Side-chain replacements in a minibinder against an ABC transporter ATPase

The target was the ATPase component of an ABC-type spermidine/putrescine transport system from Bacillota, or possibly one domain of it.

Target sequence: MSLEVKIKKKLKEFTLESELNVETGCTGLMGPSGSGKSITLKCIAGVETADSGRIVLDGKILYDSEKKIDLPPQKRKIGYLFQGYALFPNMTIEENIKTGLRAKGFPKDEIEQKTNDMMKRFHIEELAKRYPRQISGGQKQRTALARMLVCEPEVILMDEPFSALDEYLREQMQDELSNMLAMLDKPAILVSHSSKEVENLCDKKYHIQRGHMEKATLL

Starting minibinder, 87 residues: GFEKMANEVMPIVEKYLRENVSEDTAADLSMDAAWKFDLAFMYYLSQVEKEWDEDETEEVHQEKLQKMKEKILKLLMDFAKEEVAKQ

Backbone model:
Amino acid sequence: MSLEVKIKKKLKEFTLESELNVETGCTGLMGPSGSGKSITLKCIAGVETADSGRIVLDGKILYDSEKKIDLPPQKRKIGYLFQGYALFPNMTIEENIKTGLRAKGFPKDEIEQKTNDMMKRFHIEELAKRYPRQISGGQKQRTALARMLVCEPEVILMDEPFSALDEYLREQMQDELSNMLAMLDKPAILVSHSSKEVENLCDKKYHIQRGHMEKATLL
Amino acid sequence: GFEKMANEVMPIVEKYLRENVSEDTAADLSMDAAWKFDLAFMYYLSQVEKEWDEDETEEVHQEKLQKMKEKILKLLMDFAKEEVAKQ
Repeated sequence: MSLEVKIKKKLKEFTLESELNVETGCTGLMGPSGSGKSITLKCIAGVETADSGRIVLDGKILYDSEKKIDLPPQKRKIGYLFQGYALFPNMTIEENIKTGLRAKGFPKDEIEQKTNDMMKRFHIEELAKRYPRQISGGQKQRTALARMLVCEPEVILMDEPFSALDEYLREQMQDELSNMLAMLDKPAILVSHSSKEVENLCDKKYHIQRGHMEKATLL
Repeated sequence: GFEKMANEVMPIVEKYLRENVSEDTAADLSMDAAWKFDLAFMYYLSQVEKEWDEDETEEVHQEKLQKMKEKILKLLMDFAKEEVAKQ
């Protein structure tokens, strides 16, 4: 299972030229703010369109400018955790996690089982009946991650997933995410400013500076 | 952002559903509507960001966000009305 990306996109101050190969496991993407990290993820997810290039997931073309293929986000089977995690304020934690499973047509008893298992893995089962306003920012992030992962995506994109967690919880959540990524056996990209997080979670990393992607560094 | 717009849109849809179908059906359809909101928000936010003009006033920017909200609300209310009609 691999994700191959080679794209160009003209931005106001520079041209983004992202070239990366992401195999099963986690690949870090690092660089200063405004370097093109998030735009690269948005292009892979299909919420931004590159000007040219190609994106291929396990042989399936998600985007190819020469072949005029540009799959909408719904057809890319991507789990995407945006910086600033989004929860529905009038739904409980449990209900927030279930939203994607129902849309995929799982039977009700299977939805309950998958949701409960995921909440246990992220240590939020006691929060199930609470609303987002009743939990911490770190608990909200764990909920958003659980919601994204419970649907078993084919590619996982994470933009600063640990930024709201205190240091102790950050380590615990890194361990749980690492175990879950290993069990999913899918390509993942982690955008993080923390070398420690990237070294703990990823088997290689890319560095991007003003839209230019440097060679991969094995970890 | 997402949470603010969800607070403005989802209660309207949820209220309509509660008033027109059983409580259990309204809960199920509200989850379906939430999924549609998530996808629509991601799509339309990307479109608003593509159309951003550095010289636009804050007032023009807020108008674009208001139009985005109205499109999402219409999409979800159309969904809700269609599902109620199936009862």

The site on the target included a largely nonpolar loop (F82, A86, F88, P89, M91), a helical stretch from E95 to A103, and the surface around K42 and V47. The binder's first helix lay against the loop, and its second ran across the site. Effects on binding were estimated by scoring predicted complexes, so structures and outcomes alike were computed rather than measured. Each mutant was built on and compared with the baseline, the best design so far. All replacements were in the binder.

T25->I ranked worse than the starting design. This threonine in the second helix had no stable contact with the target, and the mutant could not be placed reliably, so the contacts offered no explanation.

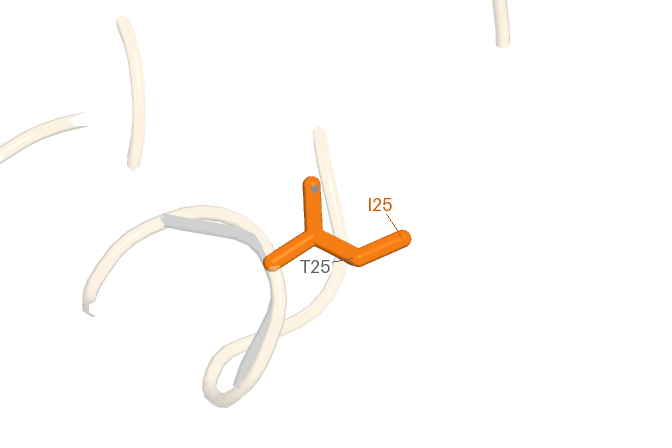
T25->I laid onto the earlier pose, with the old side chain gray and the new one orange; target residues, otherwise blue, are too distant to appear. Throughout, dashed lines are the polar contacts of just the one model drawn; the description keeps to bonds found in a majority of the models.

D38->L was predicted to improve binding and became the baseline. The aspartate, midway along the second helix, had only grazed target F88, whereas leucine packed against both F82 and F88. A nonpolar side chain probably suited these aromatic rings better than a carboxylate, which is costly to shield from water.

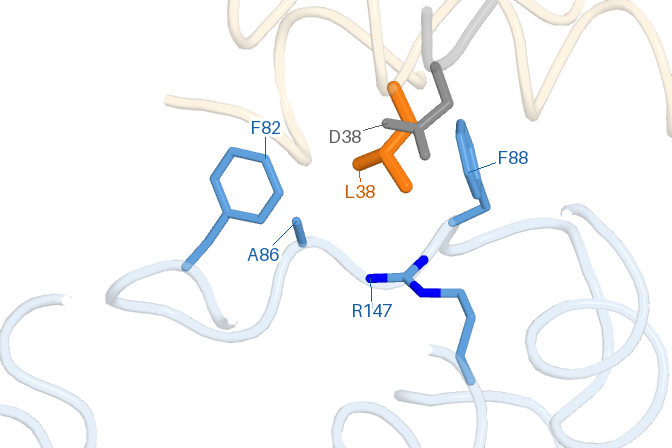
D38->L with target F82, A86, F88 and R147.

D28->G + F41->M came out behind in the prediction. In the second helix, glycine kept the backbone hydrogen bond to target R102, but lost the aspartate's packing there and its salt bridges to R102 and K108. Neither residue at binder position 41 engaged the target. The lost charge pairing was a plausible cause, as was glycine's weak helix preference, but the replacements were not separated.

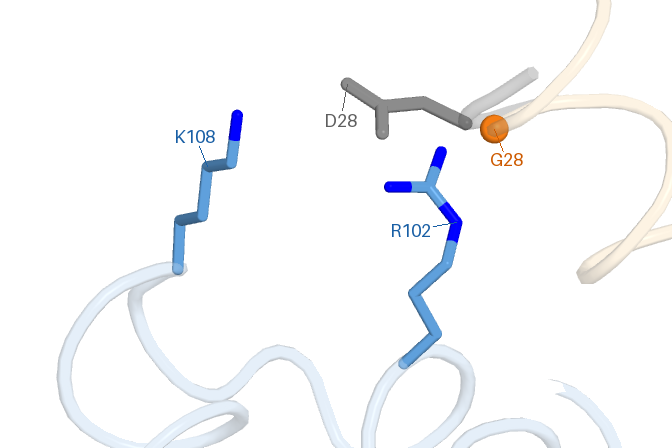
D28->G with target R102 and K108.

L39->S ranked about level with the baseline and was not kept. The leucine, on the second helix, had only brushed target Q74, and serine made no lasting contact, suggesting that this position contributed little.

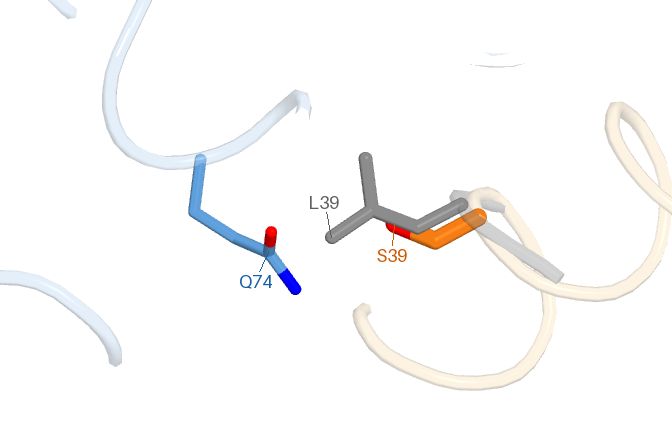
L39->S beside target Q74.

Q47->V + E49->I was inferior by the score. On the second helix, Q47 had hydrogen-bonded to target E48, and E49 had formed a salt bridge with target K42. Neither nonpolar replacement held a contact. This charged patch seemed to favor polar partners, though either loss could have mattered more.

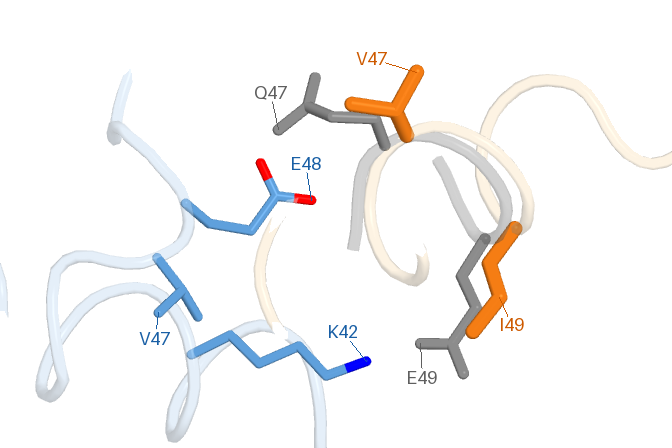
Q47->V + E49->I with target K42, V47 and E48.

N7->K + M42->N was predicted to impair binding. On the first helix, lysine still rested against target P89 but lacked the asparagine's hydrogen bond to N90. On the second, methionine had spanned target V47, Y80 and F82, while the shorter, polar asparagine reached only F82. Poorer filling of this hydrophobic patch, the missing hydrogen bond, or both could have been responsible.

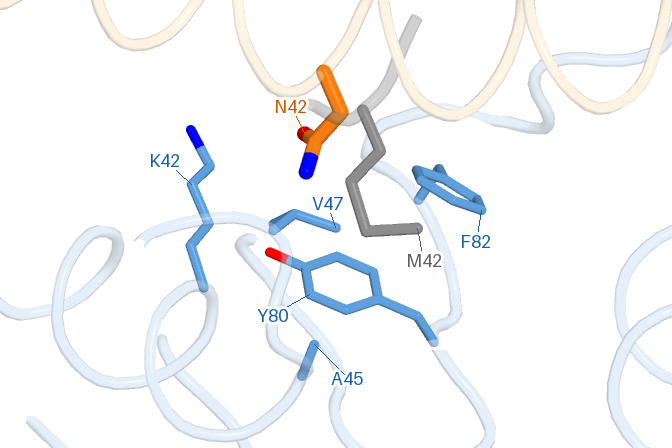
M42->N with target K42, A45, V47, Y80 and F82.

D32->Y + Y43->F, both in the second helix, ranked worse. Tyrosine at 32 traded a salt bridge with target R102 for packing against R102 and A103, and phenylalanine at 43 made only slight contact with target V47, where tyrosine had packed. Binder D28 also lost its backbone hydrogen bond and salt bridge to R102. New packing by binder A6, A34 and L38 apparently did not compensate.

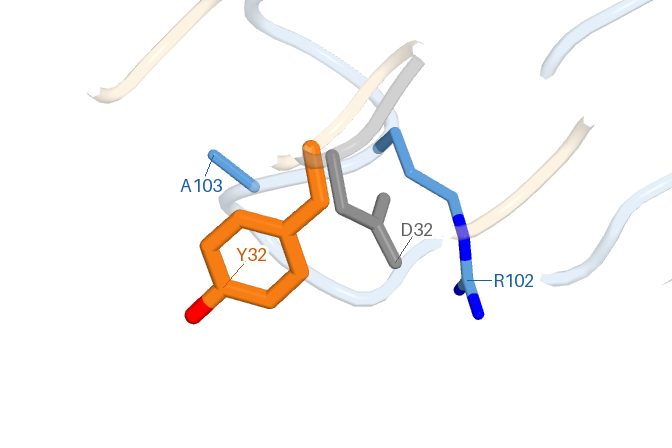
D32->Y with target R102 and A103.

S30->M + L39->S came out ahead and was carried forward. Neither serine nor methionine at position 30, in the second helix, held a target contact, and S39 gave up the light touch on target Q74. Elsewhere, binder L38 gained packing against target R147. Because L39->S alone had been neutral on the same baseline, methionine was the likelier contributor, perhaps by steadying the helix.

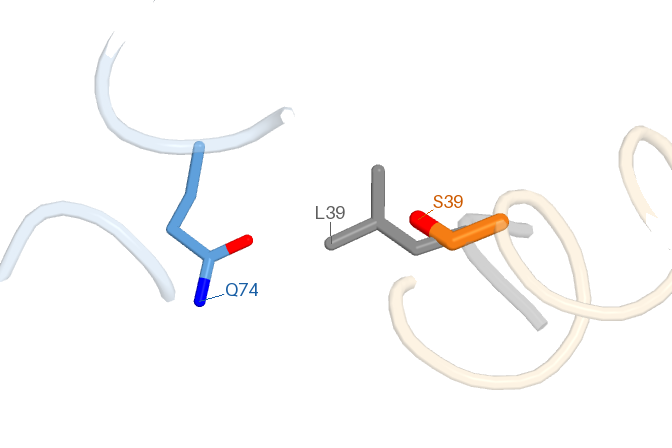
L39->S, from the paired replacement, beside target Q74.

D32->W was inferior to the new baseline by the score. Like tyrosine before it, tryptophan lay against target R102 and A103 at the expense of the salt bridge to R102. Binder D28 again lost its backbone hydrogen bond to R102, along with a salt bridge to target K108. This single replacement supported the inference that the arginine was better served by an acid than by a bulky ring.

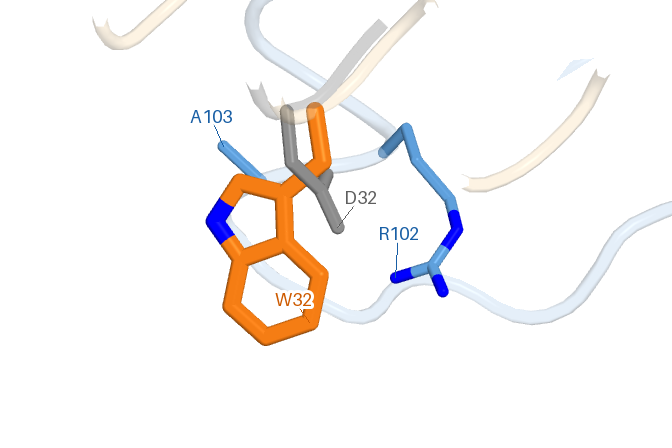
D32->W with target R102 and A103.

Y43->K + K50->R ranked better, and both second-helix replacements were kept. Lysine at 43 retained little of the tyrosine's packing against target V47. Arginine at 50 preserved the salt bridge to target E48, added packing against target I39 and, in this model, avoided the old lysine's close approach to the like charge of target K9. Its broader charged group may have fitted better, but neither replacement was tested alone.

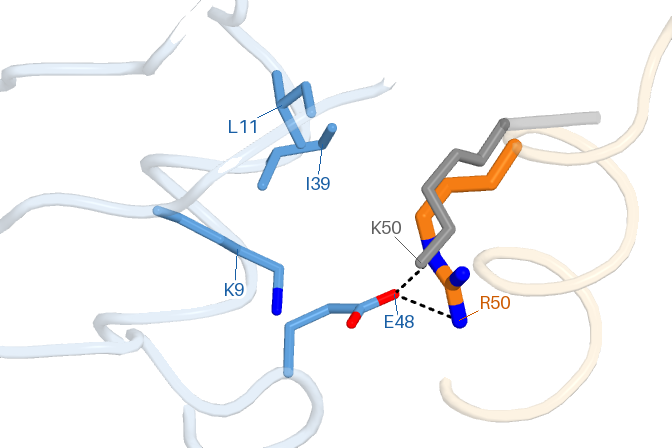
K50->R with target K9, L11, I39 and E48.

E3->M + A34->I came out far behind. E3, on the first helix, had only skimmed target L87 and P89, while A34, on the second, had nestled against target F88, M91 and T99. The mutant gave no trustworthy pose, leaving its contacts unknown. A branched isoleucine might have crowded the space that alanine occupied, though an effect of methionine could not be excluded.

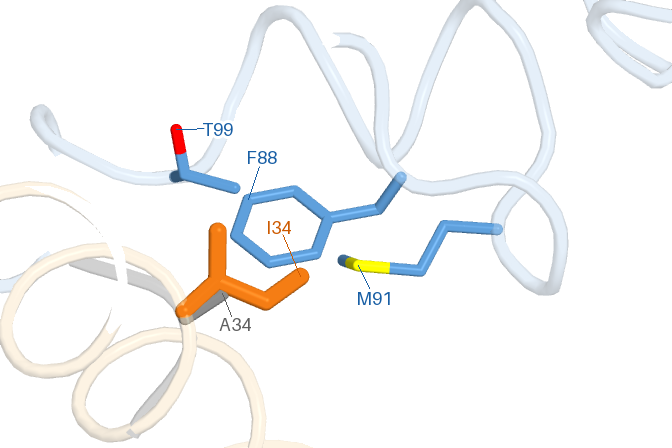
A34->I laid onto the earlier pose, with target F88, M91 and T99.

A34->S + W35->S was predicted to impair binding. Serine at 34 kept contact with target F88 but lost M91 and T99. The neighboring tryptophan had covered target T99, G100 and A103, and its replacement offered only a hydrogen bond to the T99 backbone. That bond and new packing of binder E3 against target P89 probably could not repay the lost nonpolar surface.

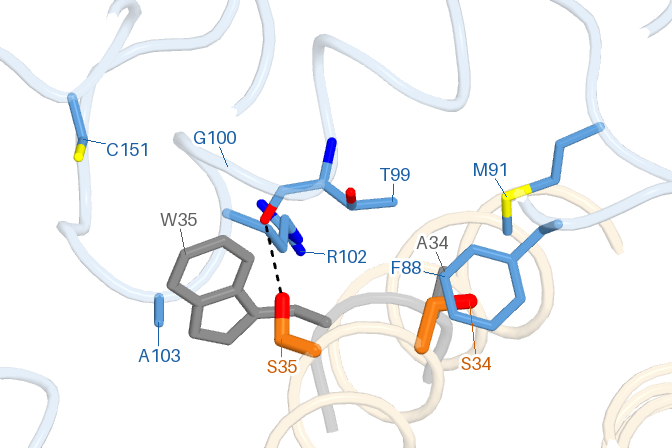
A34->S + W35->S with target F88, M91, T99, G100, R102, A103 and C151.

E3->I + R50->M ranked worse. Isoleucine packed against target P89, which glutamate had hardly reached, and methionine added target L11 to the existing I39 contact. However, the salt bridge from position 50 to target E48 disappeared, as did that from binder E49 to target K42. Charge pairing again appeared to matter at this end of the site.

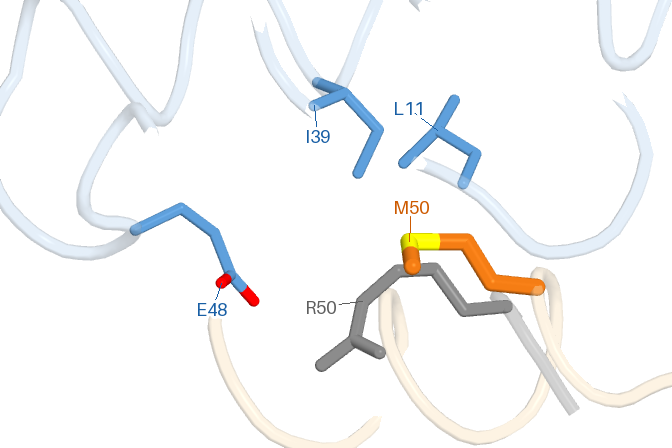
R50->M with target L11, I39 and E48.

A6->Y + S39->L was superior by the score and became the baseline. On the first helix, alanine had reached only target F88; tyrosine extended across F88, P89 and N90 and hydrogen-bonded to N90. Binder F2, N7 and M10 lost packing against target L87, P89 and F88, respectively. The restored L39 just grazed target Q74. Since the reverse change at 39 had been neutral earlier, tyrosine probably supplied the gain, with a ring and polar tip suited to this mixed loop.

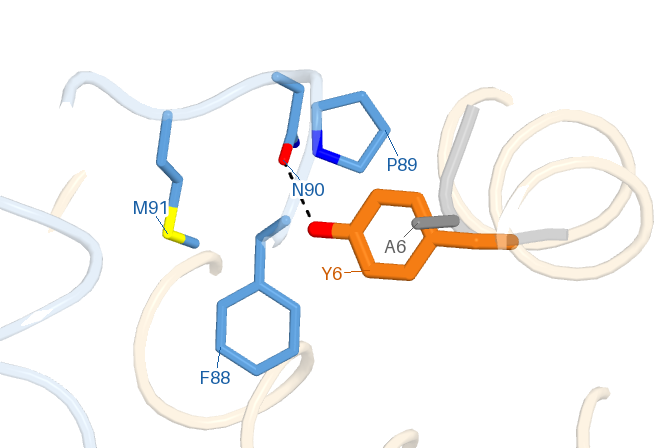
A6->Y with target F88, P89, N90 and M91.

D28->M + M31->F ranked far worse, and the binder adopted a different pose. Position 28 lost its packing and backbone hydrogen bond with target R102 and met A103 instead. M31, on the second helix, had lain along target M91, E95, T99 and R102, whereas phenylalanine contacted F88, T99, G100 and R147. A rigid ring may have fitted poorly where a flexible chain had sat, but the shift obscured each replacement's role.

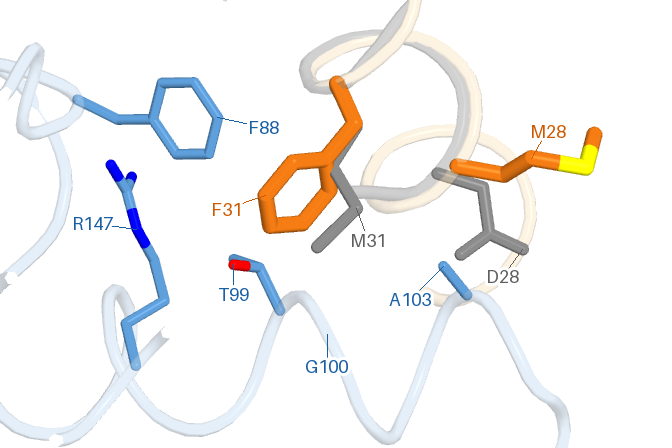
D28->M + M31->F, with the old binder laid onto the new pose, near target F88, T99, G100, A103 and R147.

Y6->N + S46->V was predicted to impair binding severely. Asparagine at 6 touched only target P89, losing F88 and N90. On the second helix, valine kept the serine's packing against target K42 and E48 but could not replace its hydrogen bond to E48. Binder N7 gained a hydrogen bond to target N90, and binder D28 a salt bridge to target R102, apparently too little to offset the combined losses.

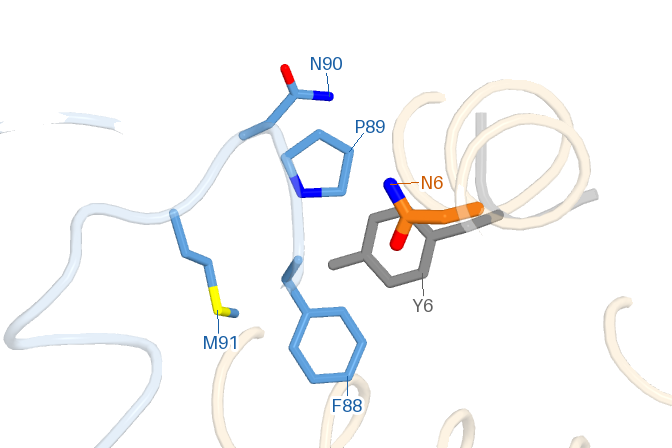
Y6->N with target F88, P89, N90 and M91.

The best design overall carried A6->Y + S30->M + D38->L + Y43->K + K50->R, with position 39 back at leucine. It ranked far better than the start, and its interface was predicted with confidence.

Final sequence: GFEKMYNEVMPIVEKYLRENVSEDTAADLMMDAAWKFLLAFMKYLSQVEREWDEDETEEVHQEKLQKMKEKILKLLMDFAKEEVAKQ

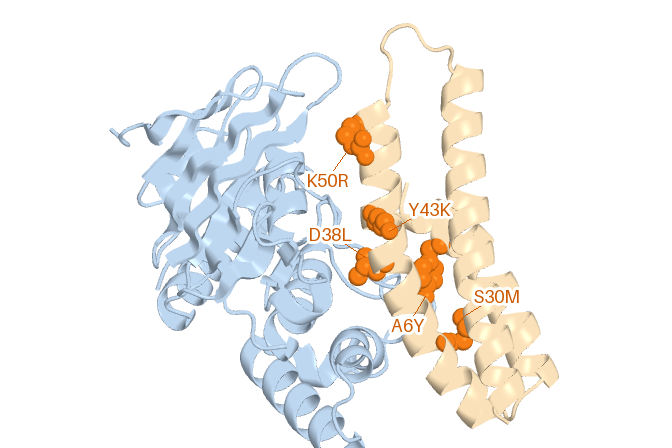
The final complex, with the target pale blue, the binder pale orange and side chains that differ from the start as orange spheres.

The predictions favored a nonpolar center flanked by polar partners. Around target F82 and F88, that meant leucine at binder position 38, the most clearly isolated gain, with tyrosine at 6 and a small alanine at 34. Flexible methionines at 31 and 42 and a broad tryptophan at 35 extended the packing, though their support came from paired replacements. Methionine at 30 seemed to help indirectly, and position 39 accepted leucine or serine.

On the flanks, the predictions favored aspartates at binder positions 28 and 32 facing target R102, glutamate at 49 facing target K42, and serine at 46 and arginine at 50 facing target E48. They disfavored mutants that traded these polar contacts for hydrophobic bulk, enlarged position 34, or put short polar side chains in place of the packing residues at 6, 35 and 42.